# Fitting an antibody to bacterial ribosomal protein uL22

How does an antibody cover a patch of oily side chains while accommodating the charges around it? This mostly helical site on large ribosomal subunit protein uL22 sets valines and aromatic rings beside lysine, arginine and aspartate, which are costly to take out of water without a partner. All structures and binding effects here are model predictions, so experiments might show something different.

Target sequence: MEVRAIYKMARISPFKSRDVARSIKGMDARDAFNVLAFYPKKAARLIRKTLGSAIANAENNHNLRAQDLYVKGVFVDEGPKFRRYQPKARGSAGIIRKRTAHICVVLDEKENKS

Starting antibody variable domains: VH: QVQLQESGPGLVKPSETLSLTCTVSGFSVSDYEWHWVRQAPGKGLEWLGVIDDDGNTNYNTPFTSRLTISVDTSKNQFSLKLSSVTAADTAVYYCAREDILNFEHWGQGTLVTVSS VL: EIVLTQSPDFQSVTPKEKVTITCRASQSNGAPIHWYQQKPDQSPKLLIKHTSYRASGIPSRFSGSGSGTDFTLTINSLEAEDAATYYCQQRLNGRGTFGQGTKLEIK

Computed backbone of the complex, before any changes:
Amino acid sequence: MEVRAIYKMARISPFKSRDVARSIKGMDARDAFNVLAFYPKKAARLIRKTLGSAIANAENNHNLRAQDLYVKGVFVDEGPKFRRYQPKARGSAGIIRKRTAHICVVLDEKENKS
Amino acid sequence: QVQLQESGPGLVKPSETLSLTCTVSGFSVSDYEWHWVRQAPGKGLEWLGVIDDDGNTNYNTPFTSRLTISVDTSKNQFSLKLSSVTAADTAVYYCAREDILNFEHWGQGTLVTVSS
Amino acid sequence: EIVLTQSPDFQSVTPKEKVTITCRASQSNGAPIHWYQQKPDQSPKLLIKHTSYRASGIPSRFSGSGSGTDFTLTINSLEAEDAATYYCQQRLNGRGTFGQGTKLEIK
Repeated sequence: MEVRAIYKMARISPFKSRDVARSIKGMDARDAFNVLAFYPKKAARLIRKTLGSAIANAENNHNLRAQDLYVKGVFVDEGPKFRRYQPKARGSAGIIRKRTAHICVVLDEKENKS
Repeated sequence: QVQLQESGPGLVKPSETLSLTCTVSGFSVSDYEWHWVRQAPGKGLEWLGVIDDDGNTNYNTPFTSRLTISVDTSKNQFSLKLSSVTAADTAVYYCAREDILNFEHWGQGTLVTVSS
Repeated sequence: EIVLTQSPDFQSVTPKEKVTITCRASQSNGAPIHWYQQKPDQSPKLLIKHTSYRASGIPSRFSGSGSGTDFTLTINSLEAEDAATYYCQQRLNGRGTFGQGTKLEIK
């Protein structure tokens, strides 16, 4: 059974988030949650927060135990860029686009419980 | 494909400054954390320090007064300077990229000999 | 400051045997341990990341385990090419501490 959580409109680069995502794919859900706590980067914190939500969803809404879950995937899609007004040196206003990402964490049940 | 290559003088005189550069290919130096590790002949790995993607550094305690790690984004490089060297600083010096708490990518290493 | 102590420092081993190398952290902190293999005149190579997860391309005879202060690297059926020095490492408090190394030789 797959369980998901999504963090929409995260103010991070999709590129940096995908490196973190690749590093935890296939890990035990609790192991991944612990490892991300020790990496003090914004992408790791946001993915960790999303992972925590997926674990809580599995426990609260599906009566699953965190110990029986693994990270099936972390998907980072480019979201709409934030538009931000910022003055330019020539006196005209410019729109600066800030990157955003949608972070989706997918958990699944382990086949070989112990 | 990530590649790291150390470069610099292989011979340094005592009391001078050891200076090495790690050239990075395949990824931007500003997107990762970068480490220097050394290994004296016949000895174990010794972690020297790190520079993060914001330019903050942390150095191993014995080196805090002598070590400087810096980044040159225009050349996609990061560098090590170790001042006031002695024969004890003779070692193979490695650069490495951190991949979430571990070092999956290493340079080939460069031997630096401190000798008169 | 965290100190990682490996045991043994050196072991002469027979091919096909099971080998266990230990790494003890001086304090329990919840942080994972990583294992590296280094052959003569080569750069270190990541074997095990995050205590128990094999790095890409690492044969299944290598495994890692442990928690708290006590961690192990196991080679289930030693091969001649496994003659090398093995290091544990922990990334914590801004530092990347290595153990002192364990050298394996083939009898």

Numbering runs sequentially along each chain. Antibody residues are marked heavy or light, and each candidate is built on and compared with the incumbent, the best design so far.

## Heavy Ile100Val + light His50Ala

What happens when two interface side chains shrink? Heavy Ile100 rests against target Val20, Ser23 and Tyr39, and light His50 against target Met27 and Val35.

The pair is predicted to be harmless, and the incumbent stays. The valine keeps the same partners, the alanine only grazes its own, and heavy Phe27 leaves target Phe15. The lost packing may contribute little, or the changes may offset each other.

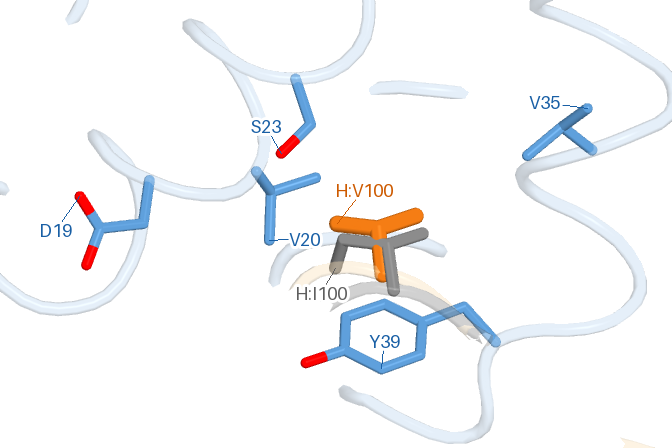
Heavy Ile100Val near target Val20, Ser23 and Tyr39, with the old side chain gray, the new one orange and target residues blue. In every panel, a dashed line is a polar contact in that particular model; the description keeps to bonds found in a majority of the models.

## Light Pro32Val

Can valine stand in for light Pro32, which brushes target Val35 and Phe38 from the CDR-L1 loop?

The change is expected to hurt and is dropped. No reliable bound arrangement emerges, so contacts cannot explain the result. Proline's ring restricts the backbone and may hold this loop in shape.

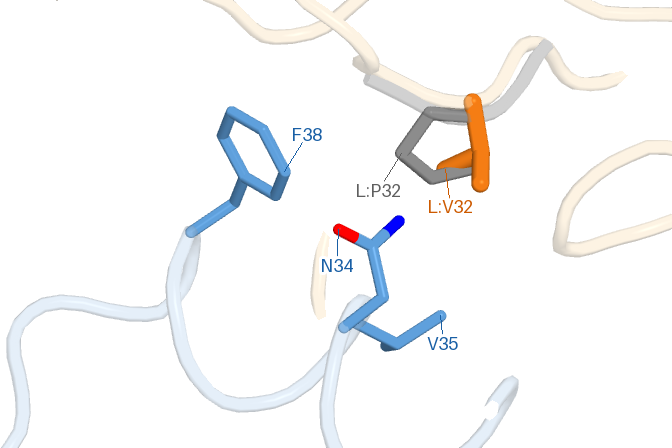
Light Pro32Val beside target Asn34, Val35 and Phe38.

## Heavy Leu101Trp

How does tryptophan fare in CDR-H3, where heavy Leu101 lies against target Phe38 and Tyr39?

It is predicted to diminish binding sharply, so leucine stays. The antibody can no longer be placed with confidence, perhaps because the bulky indole finds no room beside those rings.

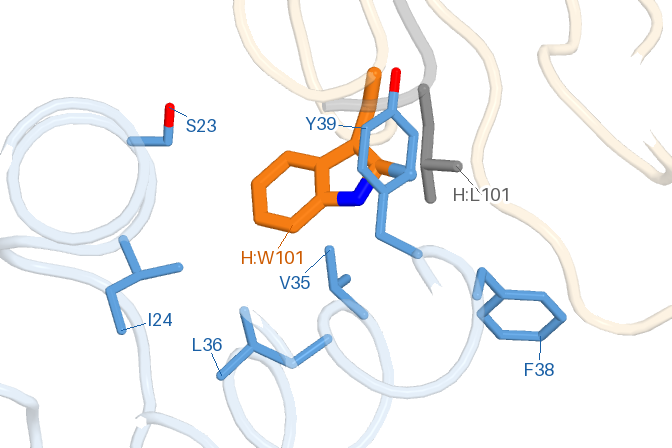
Heavy Leu101Trp with target Val35, Leu36, Phe38 and Tyr39.

## Heavy Ile100Arg

What if a positive charge replaces heavy Ile100 among target Val20, Ser23 and Tyr39?

The predicted effect is negative, and the incumbent holds. The complex is too uncertain to assign contacts, but burying a charge on this largely nonpolar surface is a plausible cost.

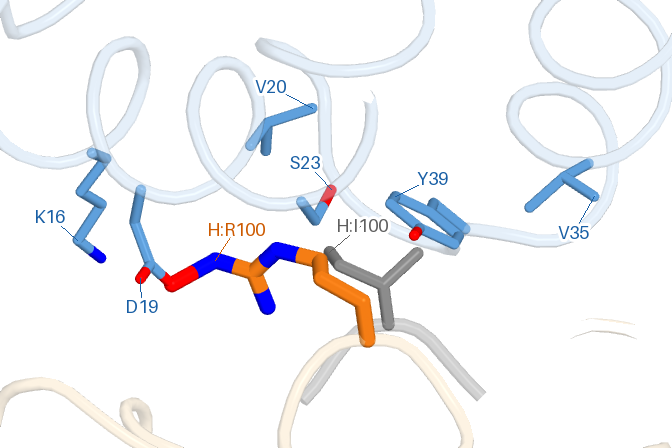
Heavy Ile100Arg near target Asp19, Val20, Ser23 and Tyr39.

## Heavy Asp53Gln

Heavy Asp53, in CDR-H2, leans on target Lys41 and forms a salt bridge with it. What does a neutral amide do here?

Predicted binding is about the same, and the change is not kept. Glutamine still touches the lysine without the charge pairing, which suggests that this bridge adds little.

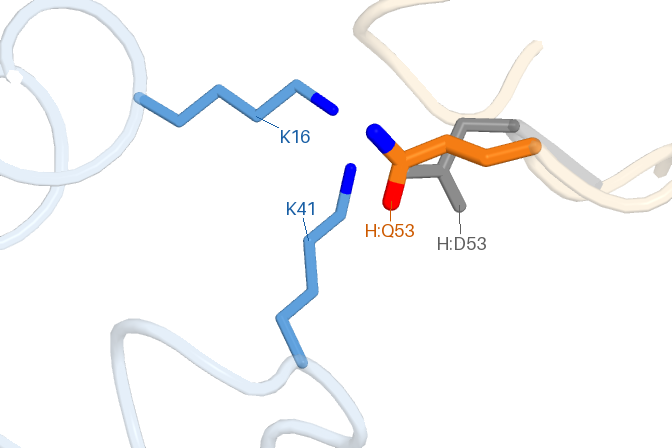
Heavy Asp53Gln with target Lys16 and Lys41.

## Heavy Glu98Tyr + heavy Ile100Phe

What do two aromatic rings bring to CDR-H3? Heavy Glu98 just reaches target Tyr39, while heavy Ile100 meets target Val20, Ser23 and Tyr39.

The predicted effect is neutral, leaving the incumbent in place. The new tyrosine settles against target Tyr39, and the phenylalanine adds target Ile24, Val35 and Leu36 to the old contacts. Heavy Glu104 pairs with target Arg22, and light Pro32 closes on target Val35. However, heavy Asp99 now lies near target Asp19, and their repulsion may cancel these gains.

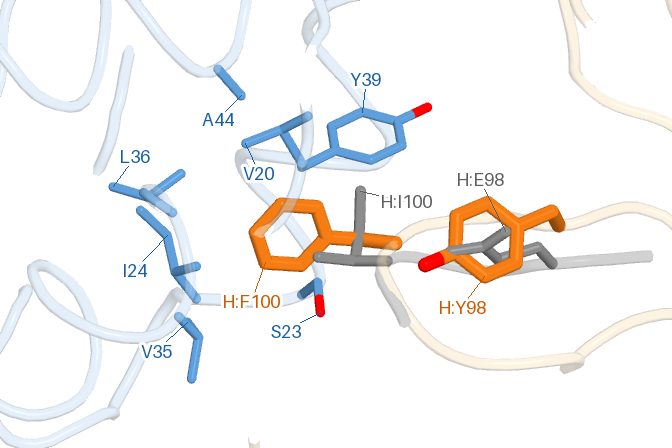
Heavy Glu98Tyr + heavy Ile100Phe among target Val20, Ser23, Ile24, Val35, Leu36 and Tyr39.

## Heavy Ile100Tyr

How does a ring with a hydroxyl compare with heavy Ile100 against target Val20, Ser23 and Tyr39?

It is expected neither to help nor to hurt, so isoleucine remains. Tyrosine keeps those neighbours and also touches and hydrogen bonds to target Asp19. Meanwhile heavy Glu33 and Asp53 lose their packing against target Lys41, possibly an even trade.

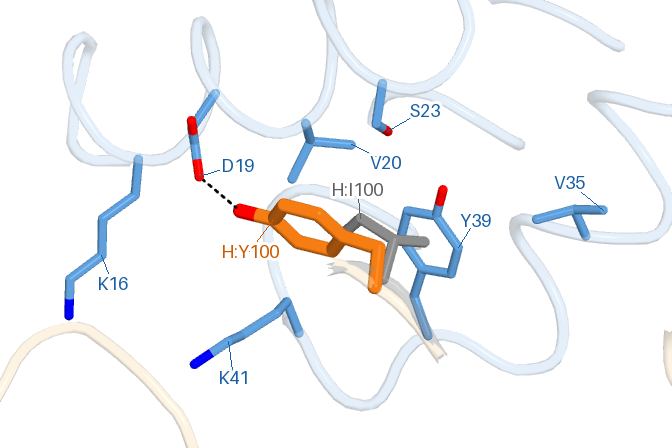
Heavy Ile100Tyr with target Asp19, Val20, Ser23, Tyr39 and Lys41.

## Heavy Phe27Tyr

Does adding a hydroxyl matter at heavy Phe27, the CDR-H1 ring that sits against target Phe15?

The change is predicted to be harmless but brings no advantage and is left behind. The ring contact survives, which probably explains the tie. Elsewhere, light His50 gains a hydrogen bond to target Ser23 without evident benefit.

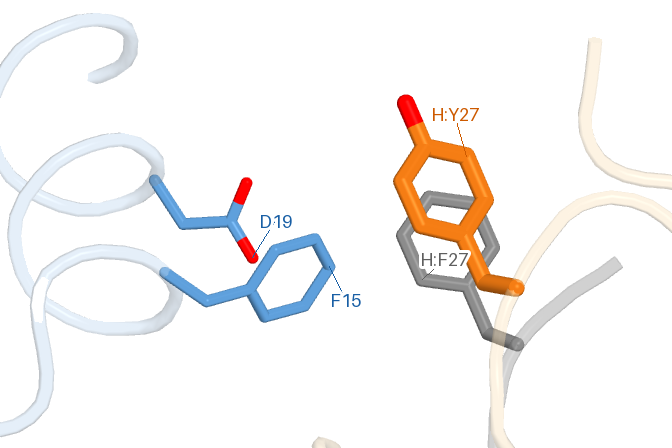
Heavy Phe27Tyr beside target Phe15 and Asp19.

## Heavy Ile100Leu

What if heavy Ile100, still against target Val20, Ser23 and Tyr39, keeps its size but branches farther from the backbone?

Leucine is predicted to boost binding, and this candidate becomes the incumbent. It keeps target Ser23 and Tyr39 and exchanges Val20 for Val35, while heavy Asp53 loses its packing against target Lys41. Since the two side chains are isomers, better shape matching is the likely reason.

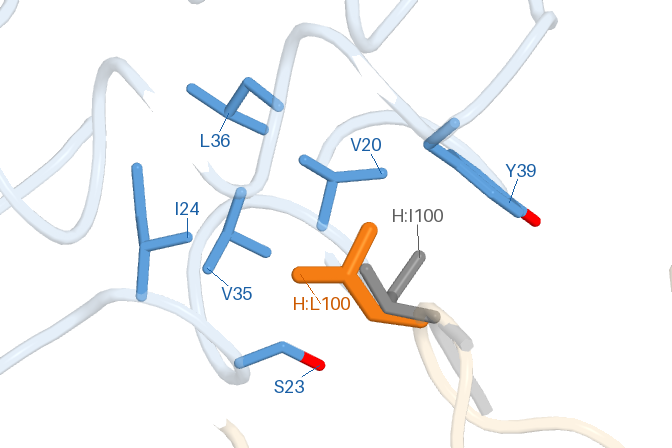
Heavy Ile100Leu among target Val20, Ser23, Val35 and Tyr39.

## Heavy Leu100Trp

Heavy Leu100 now contacts target Ser23, Val35 and Tyr39. What does a much larger side chain do there?

Relative to leucine it is predicted to be harmful, and it is discarded. Tryptophan touches target Val20 in place of Val35. Heavy Asp31 and Tyr32 lose their packing against target Phe15 and Asp19 respectively, and heavy Asp52 loses a salt bridge to target Lys41. The bulk may be displacing neighbouring loops.

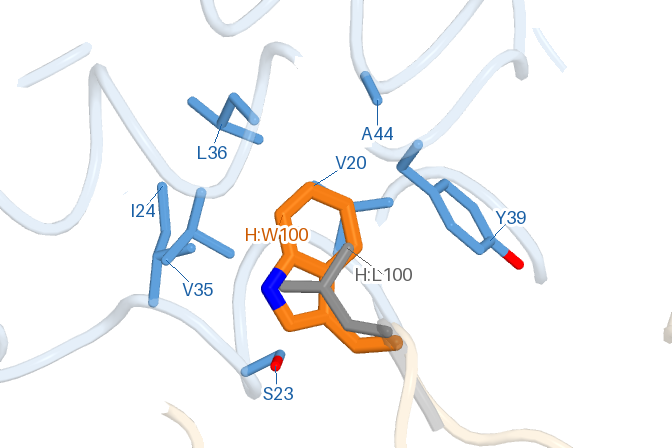
Heavy Leu100Trp with target Val20, Ser23, Val35 and Tyr39.

## Light Gly30Val

Light Gly30, in CDR-L1, hydrogen bonds through its backbone to target Asn34. What follows from giving it a side chain?

Valine is predicted to diminish binding, so glycine stays. The hydrogen bond disappears, the valine only skims target Phe38, and heavy Asp52 loses its bridge to target Lys41. The loop may need a backbone shape that glycine adopts more easily.

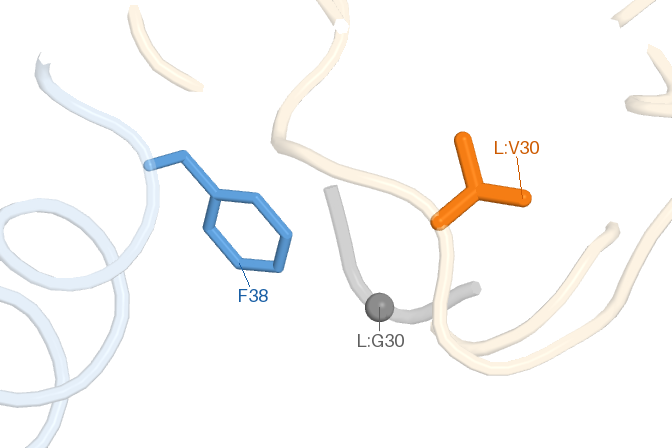
Light Gly30Val beside target Phe38.

## Heavy Asp53Glu + light Gly30Pro

How do a longer acid and a stiffer loop combine? In the incumbent, heavy Asp53 forms salt bridges with target Lys16 and Lys41, and the light Gly30 backbone bonds to target Asn34.

The predicted effect is strongly negative, and neither change is kept. There is no dependable structure to inspect. Proline is a reasonable suspect given valine's result at that position, but neither change is tested alone.

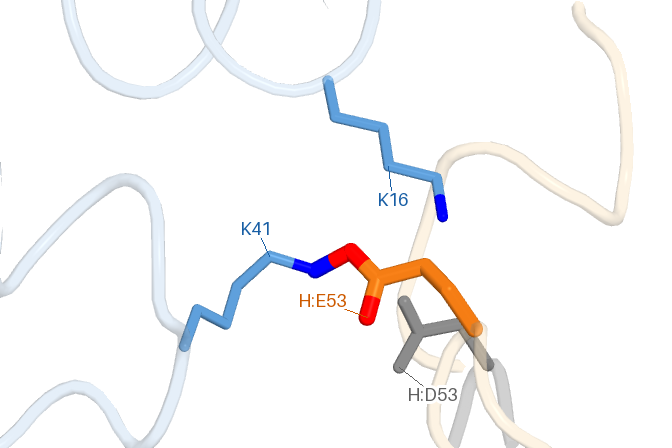
Heavy Asp53Glu with target Lys16 and Lys41.

## Heavy Phe27Trp + heavy Asp53Ser

What comes of enlarging heavy Phe27, now without a consistent target contact, while removing the charge that links heavy Asp53 to target Lys16 and Lys41?

Binding is predicted to stay about level, and the incumbent stands. Tryptophan finds no lasting partner, serine scarcely reaches target Lys41, and heavy Asp52 also loses its bridge to that lysine. These charge pairs seem dispensable, perhaps because water competes for them.

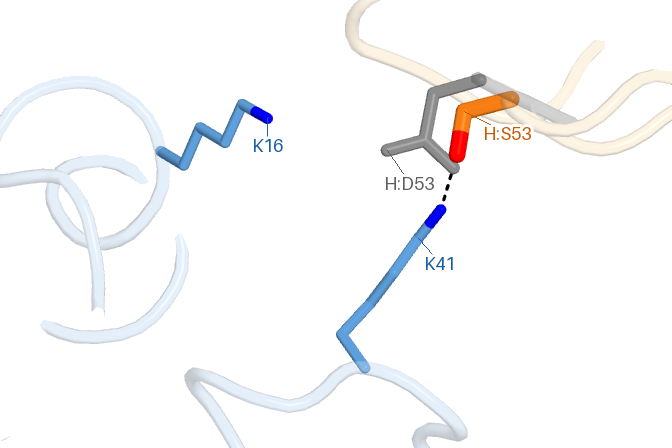
Heavy Asp53Ser near target Lys16 and Lys41.

## Heavy Asp99Ser

Heavy Asp99 sits in CDR-H3 with no stable hold on the target. What does a small, neutral side chain do in its place?

Serine is expected to help and joins the incumbent. It hydrogen bonds to target Asp19, Arg22 and Ser23. A hydroxyl can both donate and accept, which suits this mixed surface, and removing an acid near target Asp19 may also relieve repulsion.

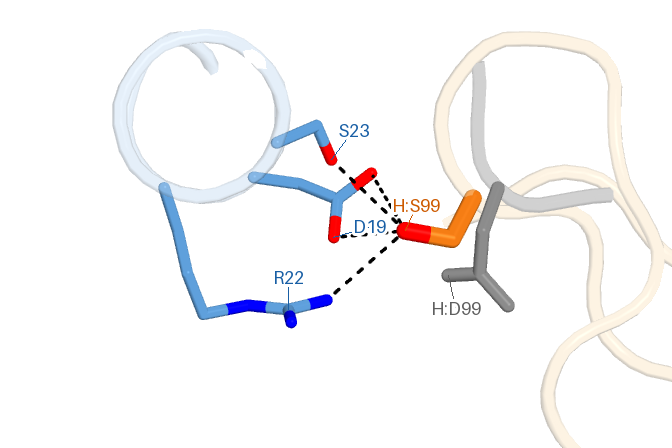
Heavy Asp99Ser with target Asp19, Arg22 and Ser23.

## Heavy Glu98Leu + light Arg91Leu

What happens when two charged residues become leucines? Heavy Glu98 lightly touches target Asp19 and Tyr39, while light Arg91, in CDR-L3, has no regular target partner.

Together they are predicted to be helpful, and both are kept. Heavy Leu98 rests on target Tyr39, while light Leu91 makes no steady contact. Light His50 gains a hydrogen bond to target Ser23, but heavy Ser99 loses its bonds to target Asp19 and Ser23, and heavy Asp53 its bridge to target Lys41. Trading an acid for nonpolar packing could explain the gain, though neither change can be credited alone.

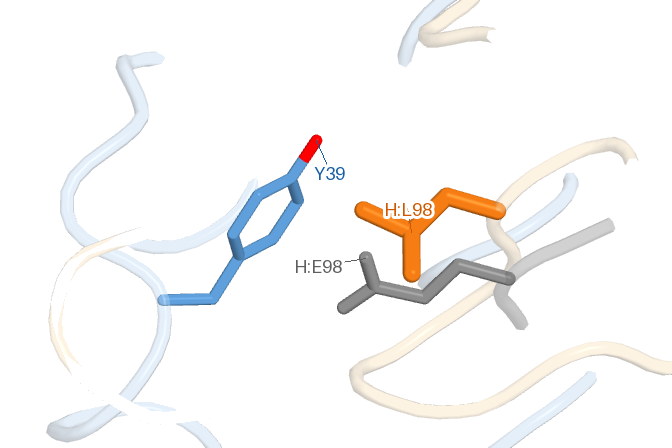
Heavy Glu98Leu beside target Tyr39.

## Heavy Glu98Leu + heavy Asp99Ser + heavy Ile100Leu + light Arg91Leu

The best design overall carries these changes, which together are predicted to boost binding greatly over the start.

Final sequence: VH: QVQLQESGPGLVKPSETLSLTCTVSGFSVSDYEWHWVRQAPGKGLEWLGVIDDDGNTNYNTPFTSRLTISVDTSKNQFSLKLSSVTAADTAVYYCARLSLLNFEHWGQGTLVTVSS VL: EIVLTQSPDFQSVTPKEKVTITCRASQSNGAPIHWYQQKPDQSPKLLIKHTSYRASGIPSRFSGSGSGTDFTLTINSLEAEDAATYYCQQLLNGRGTFGQGTKLEIK

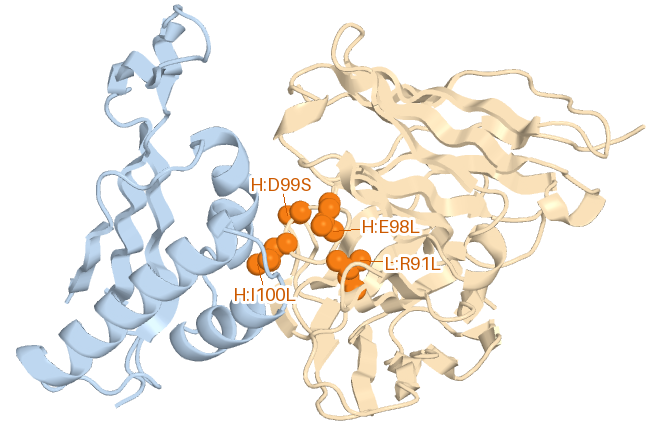
The whole final complex, with the target pale blue, the antibody pale orange and side chains that differ from the start as orange spheres.

## What does this target want from a binder?

The predictions favor a nonpolar centre of moderate bulk, with leucines at heavy 100 and 101 covering target Val35, Leu36, Phe38 and Tyr39. Beside them they favor neutral residues over acids: serine at heavy 99, and leucine at heavy 98, at least when paired with light Leu91.

Around this centre, light Ala31, Pro32 and Leu92 enclose target Phe38, and light His50 and Tyr53 cover target Met27. Heavy Arg97 pairs with target Asp19, heavy Glu104 with target Arg22, and heavy Glu33 and Asp52 with target Lys41, though a modelled contact need not be essential. Heavy 53 tolerates neutral polar residues, and heavy 27 other aromatic rings.

The predictions argue for keeping light Gly30 and Pro32, and against arginine at heavy 100 or tryptophan in place of the leucine at heavy 100 or, especially, heavy 101.